Minibinder variants against a Lactobacillaceae gls24 homolog

A helix-borne phenylalanine stood out at this site on the stress response regulator gls24 homolog from Lactobacillaceae, offering an aromatic surface near the edge of a strand. All structures and binding effects described here were computed, not measured.

Target sequence: MEGKTMTQENSSVATVLTYDDSVLTKIAGNTVRDVDGVLSLEGNLIDSVTDRFSDETDPSTGVKVDLDNDDKEVKLAMDAVLEYGKCIPTVFNKITTKLTQTITEMTDLKPTEIKIHVKDLQTRDEFLKKNQKKDKGEKKK

Starting minibinder, 64 residues: MRLVVVLTKRDAYALAREARLYGVRFEVGPAEDPYELEVAMYSDSAESERRIYAALERFFAALN

Predicted starting complex, target first:
């Protein structure tokens, strides 16, 4: 059975809708990166051993999902760098609220667990300096 | 719904103490990193959710 079949109610046809983990990791990664106070989600290069991944432009970077297509439940885990000086409980609340809203609007899945691993707190200046080095490589002058 | 925060063992026990004080249903369990623990807090209402965020606020305020 292909895992990407869409279900329609009131149909006499039996249909099954299932999702691949990558669908949910992309949804979650895009959602969380837009939360004020989330600077980045950390990538795990080893988990991408199956090829094809550059490190940080993939929205699923730093997000893992445990998808139960039978019970229509999803558990999400992420490694995040948060902005120093933000109210971290507020950032957590925004993450959980936006993930729940987005997943229930876009899918028939219910998020039952959201796990957040705070890898680091960085000032925005510190974060931007790291991005400048990555963006230019080495040619400063 | 279940909110899980991954912390060092010391911080995990500190958050668990705040969770107990705020009447939050919680569990402490192992994390992938052996120096860390997972603190799972359970929300089944707007009230329990508010208690979770109050416990988090107290915990982060106490990290001085």
């Amino acid at each position: 059975m292909e895992g990407k079949t869409m279900t329609q109610e009131n149909s006499s046809v039996a249909t099954v809708l299932t999702y691949d983990d990558s669908v949910l990791t992309k949804i979650a990664g895009n959602t969380v990166r837009d939360v004020d106070g989330v600077l980045s989600l950390e990538g795990n290069l080893i988990d991408s051993v199956t090829d094809r991944f550059s490190d940080e432009t993939d929205p699923s970077t730093g997000v893992k999902v445990d998808l139960d297509n039978d019970d229509k439940e999803v558990k999400l885990a992420m490694d995040a760098v948060l902005e120093y000086g933000k109210c971290i409980p507020t950032v957590f609340n925004k993450i959980t609220t936006k993930l729940t809203q987005t997943i229930t609007e876009m899918t028939d899945l219910k998020p039952t667990e959201i796990k957040i691993h705070v890898k680091d707190l960085q000032t925005r200046d510190e974060f931007l300096k790291k991005n400048q080095k990555k963006d230019k490589g080495e040619k400063k002058k | 719904m279940r909110l899980v925060v991954v912390l060092t063992k010391r911080d995990a026990y500190a958050l668990a103490r705040e969770a107990r004080l705020y009447g939050v249903r919680f569990e402490v369990g192992p994390a992938e990193d052996p120096y860390e623990l997972e603190v799972a807090m359970y929300s089944d209402s707007a009230e329990s959710e508010r208690r979770i965020y109050a416990a988090l606020e107290r915990f982060f305020a106490a990290l001085n």

The binder's first strand paired with the target's, with Arg2, Val4 and Val6 making backbone hydrogen bonds along target Thr112, Ile114 and Ile116. Its second helix laid Tyr53, Leu56, Glu57 and Phe60 against the patch around target Pro89 and Phe92. All mutations were in the binder, and the starting design served as the first running best.

Round 1 tested p.Met1Gly/p.Arg2Glu against the target: predicted unfavorable. Met1 had rested on target Thr112 and Ile114, and Arg2 had formed a salt bridge with target Glu113. The variant could not be placed reliably. Lost packing and repulsion between glutamates were both plausible causes.

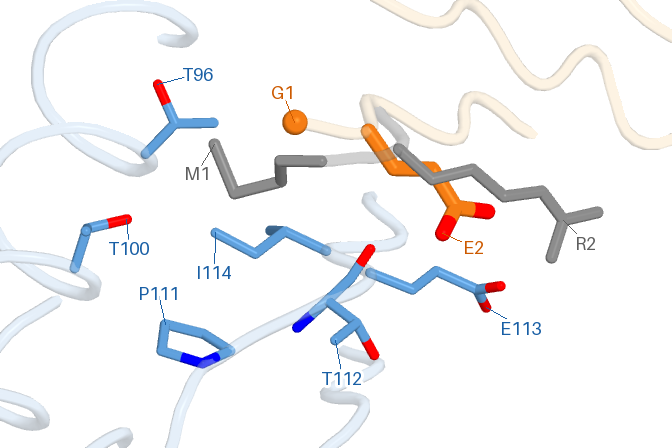
Mutations p.Met1Gly/p.Arg2Glu laid onto the earlier pose, with old side chains gray, new ones orange, and target residues, including Thr112, Glu113 and Ile114, blue. Each close-up shows one of several predicted models, with close polar atoms joined by dashes; the text counts only contacts that most of the models share.

In round 2, variant p.Glu57Met/p.Phe60Tyr behaved as a greatly improved binder in the model. Glu57 had touched target Pro89, whereas Met57 also reached Cys87, a suitable neighbor for a flexible nonpolar chain. Tyr60 kept the old ring's contacts with target Ile88 and Pro89 but left Phe92, while binder Leu3 gained target Phe92 and Thr96. Both mutations were carried forward, their separate contributions unresolved.

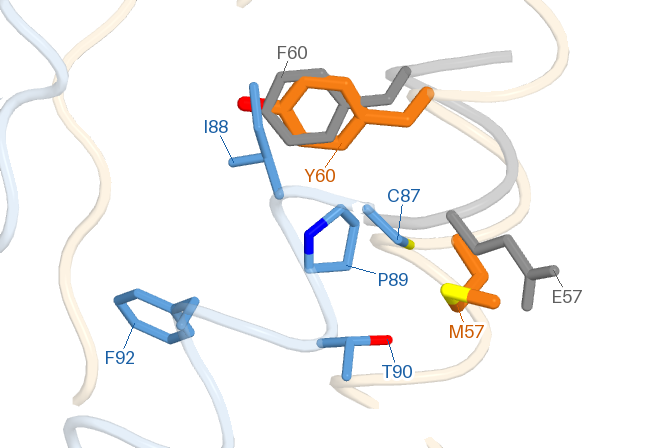
Mutations p.Glu57Met/p.Phe60Tyr beside target Cys87, Ile88, Pro89 and Phe92.

Round 3, p.Leu3Met/p.Glu36Arg: a much worse predicted binder. Leu3 on the first strand had lain against target Phe92 and Thr96, and loop residue Glu36 had hydrogen-bonded to target His117. No dependable pose emerged, so neither the reshaped nonpolar chain nor the reversed charge could be singled out.

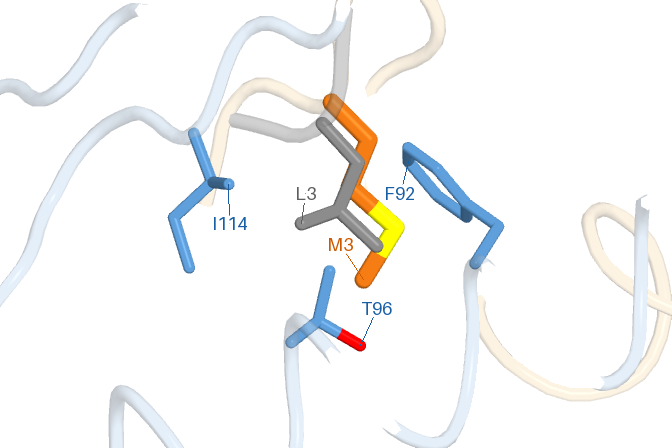
Mutation p.Leu3Met with target Phe92, Thr96 and Ile114.

The change in round 4 was p.Glu32Val. Its predicted effect on the binder's hold on the target: tighter. Neither side chain at this loop position kept a steady contact with the target. Elsewhere, binder Tyr53 traded target Asn93 for Thr90, and binder Leu3 lost target Phe92. These shifts did not clearly explain the gain. Val32 joined the running best.

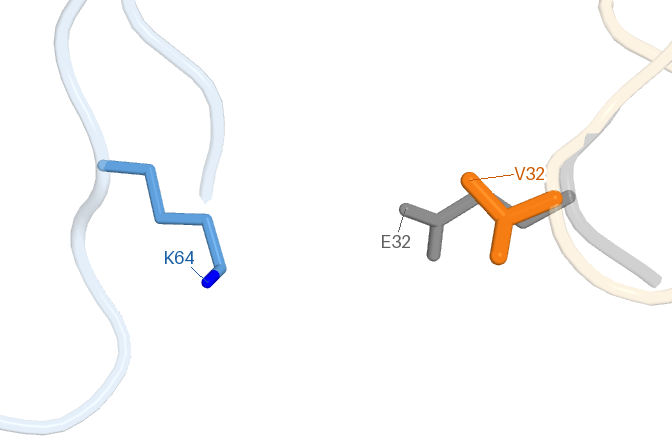
Mutation p.Glu32Val shown with target Lys64.

In round 5, p.Leu3Ala/p.Tyr53His appeared to impair modelled binding severely. Leu3 had only grazed target Thr96, Ile114 and Ile116, while Tyr53 had covered target Pro89 and Thr90 and hydrogen-bonded to the latter. The variant's placement was uncertain. Both replacements were smaller, which suggested lost reach from the strand, the helix or both.

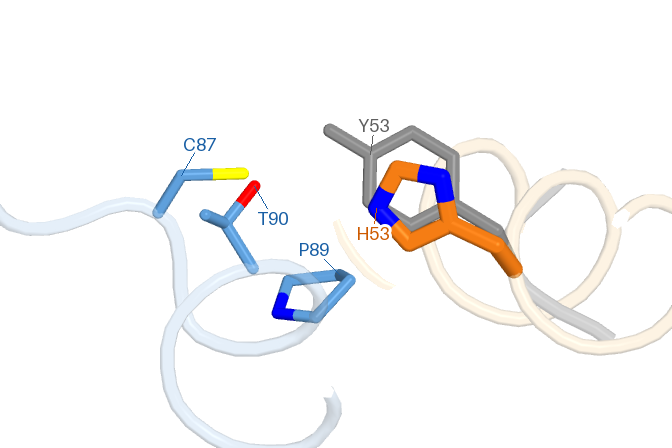
Mutation p.Tyr53His with target Cys87, Pro89 and Thr90.

Round 6 tested p.Glu38Asp against the target: essentially no predicted effect. On the binder's third strand, the shorter acid retained the salt bridge to target Lys115 but no longer packed against it, and binder Leu3 regained target Phe92. Charge seemed to matter more here than length. The running best kept Glu38.

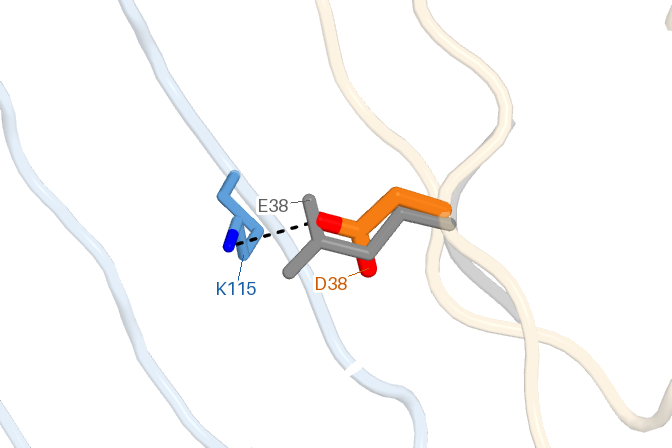
Mutation p.Glu38Asp beside target Lys115.

In round 7, variant p.Arg2Val behaved as a badly compromised binder in the prediction. Valine preserved the backbone hydrogen bonds to target Thr112 and Ile114 and still touched Glu113, but could not form the salt bridge. Binder Tyr53 moved from target Thr90 to Asn93, and binder Tyr60 gained a hydrogen bond to the backbone of target Lys86. The missing charge pair was the likeliest cause.

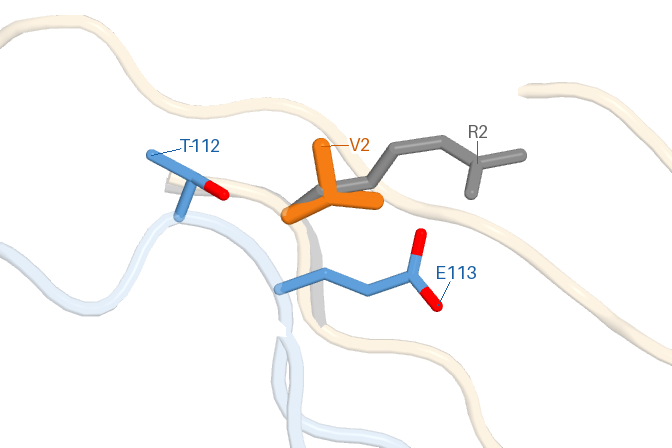
Mutation p.Arg2Val with target Thr112 and Glu113.

Round 8, p.Met57Ile: a far worse binder, as computed. Isoleucine stayed against target Pro89 but lost methionine's contact with Cys87. Being nonpolar was apparently not enough at this helix position, where the shorter, branched chain seemed to lack the necessary reach.

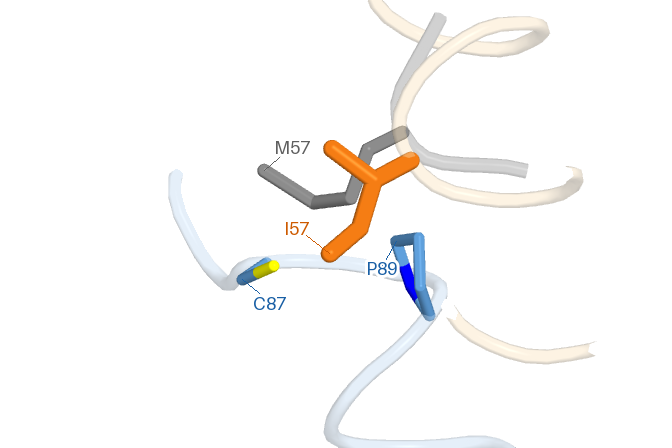
Mutation p.Met57Ile beside target Cys87 and Pro89.

The change in round 9 was p.Met57Glu. Its expected effect on the binder's hold: much looser. The starting glutamate again touched target Pro89 without Cys87, and new contacts from binder Met1 to target Thr100 and binder Tyr53 to target Asn93 did not compensate. This single reversion suggested that Met57 had supplied much of the gain in round 2.

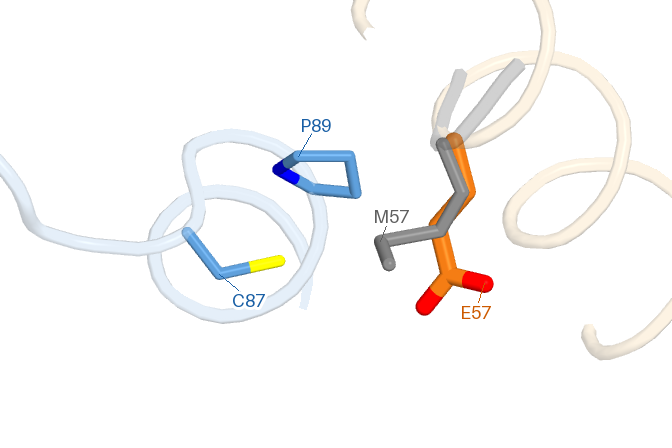
Mutation p.Met57Glu with target Cys87 and Pro89.

In round 10, p.Met1Gln/p.Glu38Asp appeared to improve predicted binding. Where Met1 had leaned on target Thr112 and Ile114, the polar Gln1 hydrogen-bonded to target Thr100 and the backbone of Pro111. Asp38 kept the salt bridge to target Lys115, and binder Leu3 recovered target Phe92. Since Asp38 alone had made little difference, glutamine probably accounted for the gain. Both mutations entered the running best.

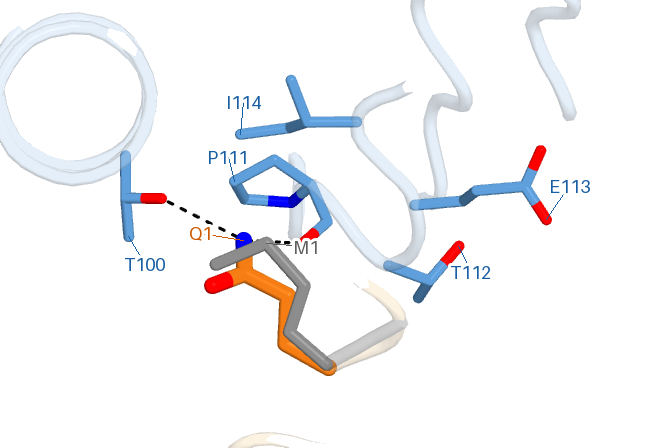
Mutation p.Met1Gln among target Thr100, Pro111, Thr112 and Ile114.

Round 11 tested p.Val4Ile/p.Met57Asp against the target: predicted strongly unfavorable. Ile4 reproduced valine's backbone pairing and its packing against target Glu113 and Lys115. The short, charged Asp57 scarcely reached target Cys87 and Pro89, and binder Tyr53 swung from target Pro89 and Thr90 to Phe92 and Asn93. Earlier single mutations made position 57 the stronger suspect, although Ile4 was not cleared.

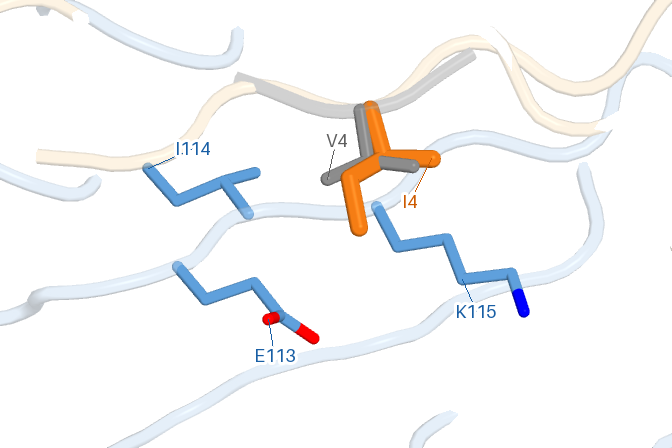
Mutation p.Val4Ile beside target Glu113, Ile114 and Lys115.

In round 12, variant p.Leu3Tyr/p.Met57Ile behaved as a severely compromised binder in the model. No trustworthy pose showed what became of Leu3's contacts with target Phe92 and Thr96, or Met57's with target Cys87 and Pro89. Ile57 had already been costly alone, so any added harm from the bulky tyrosine remained unknown.

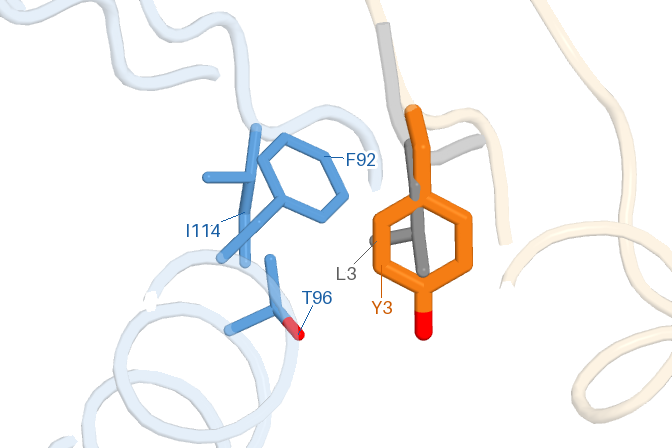
Mutation p.Leu3Tyr with target Phe92, Thr96 and Ile114.

Round 13, p.Val32Glu/p.Glu36Tyr: a better predicted binder. Unlike valine, the restored Glu32 formed a salt bridge with target Lys64. Tyr36 replaced a hydrogen bond to target His117 with packing, a natural role for one aromatic ring beside another. Glutamate at 32 had earlier fared worse than valine, so the benefit may have come from Tyr36 or from the combination. Both loop mutations were carried forward.

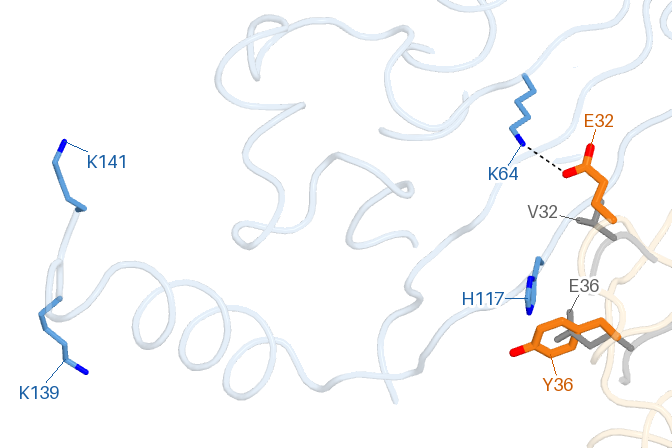
Mutations p.Val32Glu/p.Glu36Tyr with target Lys64, His117, Lys139 and Lys141.

The change in round 14 was p.Arg2Lys/p.Val4Thr. Its computed effect on the binder's hold: much looser. Both original residues had paired with the target strand, Arg2 bridging to target Glu113 and Val4 lying against target Glu113 and Lys115. The variant had no reliable placement. Lysine kept the charge and threonine roughly the shape, but losing the guanidinium group or adding a hydroxyl may have unsettled the pairing.

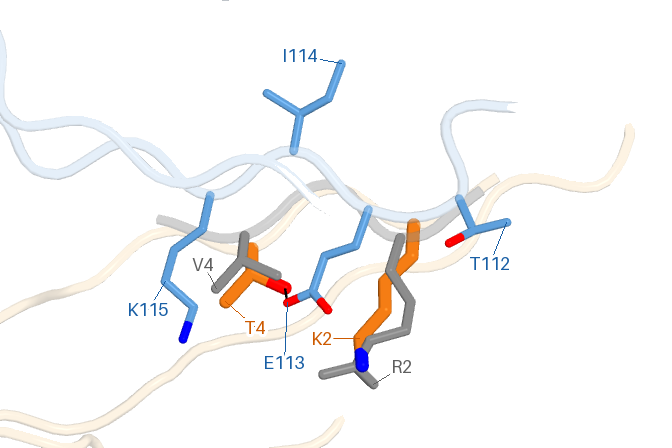
Mutations p.Arg2Lys/p.Val4Thr along target Thr112, Glu113, Ile114 and Lys115.

In round 15, p.Arg2Lys/p.Tyr53Thr appeared to impair modelled binding. Lys2 retained arginine's contacts, including the salt bridge with target Glu113. Thr53 only brushed target Pro89 and Asn93, giving up tyrosine's packing and its hydrogen bond to target Thr90. The contacts pointed toward the lost ring, though neither mutation was tested alone.

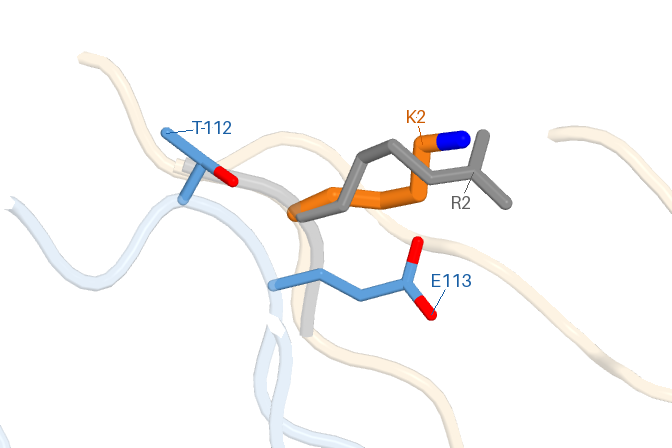
Mutation p.Arg2Lys beside target Thr112 and Glu113.

Round 16 tested p.Val6Met/p.Met57Tyr against the target: predicted highly unfavorable. Met6 kept valine's contacts with target Lys115, Ile116 and His117, whereas Tyr57 held target Cys87 but lost Pro89. Binder Tyr53 and Tyr60 gained target Phe92, with Tyr53 also bonding to target Thr96, while binder Leu3 left both and binder Tyr36 left target His117. A rigid ring at 57 may have shifted the interface, but Met6 could have contributed.

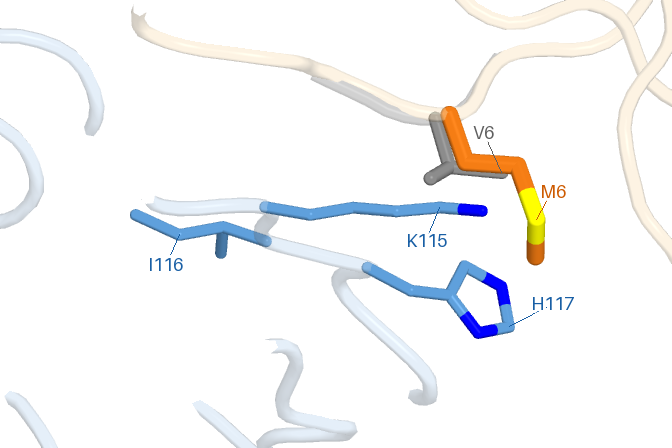
Mutation p.Val6Met with target Lys115, Ile116 and His117.

In round 17, variant p.Leu56Val/p.Tyr60Thr behaved as a much weaker binder in the prediction. Both positions still touched target Pro89, but Val56 lost target Phe92 and Thr60 lost target Ile88. These smaller, beta-branched residues probably covered the nonpolar patch less well, and may also have suited the binder's helix poorly.

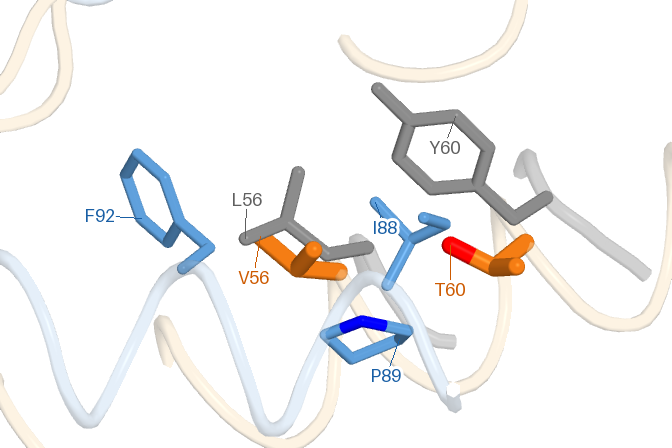
Mutations p.Leu56Val/p.Tyr60Thr beside target Ile88, Pro89 and Phe92.

Round 18, p.Asp38Asn/p.Tyr60Val: a far worse modelled binder. Neutral Asn38 lost the salt bridge and hardly met target Lys115. Val60, though smaller than tyrosine, still contacted target Ile88 and Pro89, and binder Leu3 exchanged target Thr96 for Ile116. The lost charge was a plausible cause, but could not be separated from the lost ring.

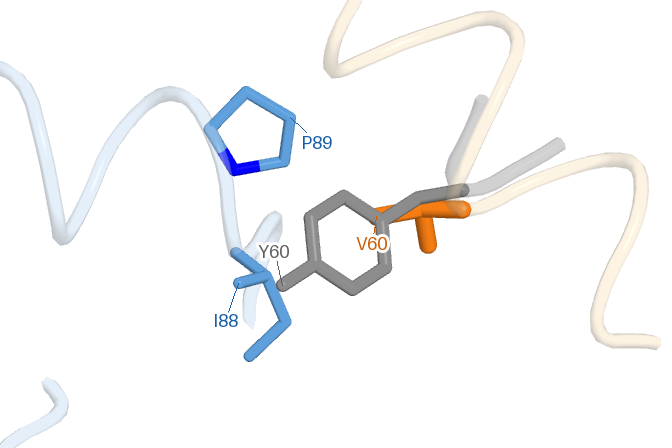
Mutation p.Tyr60Val with target Ile88 and Pro89.

The overall best was the design from round 13, which differed from the start by p.Met1Gln/p.Glu36Tyr/p.Glu38Asp/p.Glu57Met/p.Phe60Tyr. It was predicted to bind far better than the starting design, and its interface was modelled with confidence.

Final sequence: QRLVVVLTKRDAYALAREARLYGVRFEVGPAEDPYYLDVAMYSDSAESERRIYAALMRFYAALN

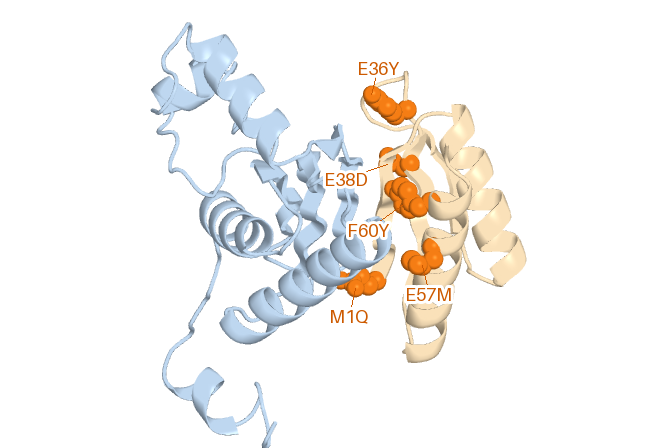
The whole final complex, with the target pale blue, the binder pale orange, and side chains that differ from the start as orange spheres.

Overall, the predictions favored a binder that paired with the target's strand while covering the nearby helical patch. On the binder's first strand, this meant a hydrogen-bonding glutamine at 1, a positive charge at 2 facing target Glu113, with arginine best supported, and the nonpolar run of Leu3, Val4, Val5 and Val6, none of which was varied alone. Either acid served at 38, opposite target Lys115. Tyr36 against target His117 was favored together with Glu32, whose own value remained uncertain.

On the binder's helix, the clearest preference was for long, flexible, nonpolar methionine at 57, spanning target Cys87 and Pro89. Tyr53, Leu56 and Tyr60 supplied large side chains over target Ile88, Pro89, Thr90 and Phe92. The predictions argued most directly against removing the charge at 2 or placing a branched or acidic residue at 57. On the less direct evidence of paired mutations, they also disfavored a ring at 57, a neutral residue at 38, and smaller side chains at 53, 56 and 60.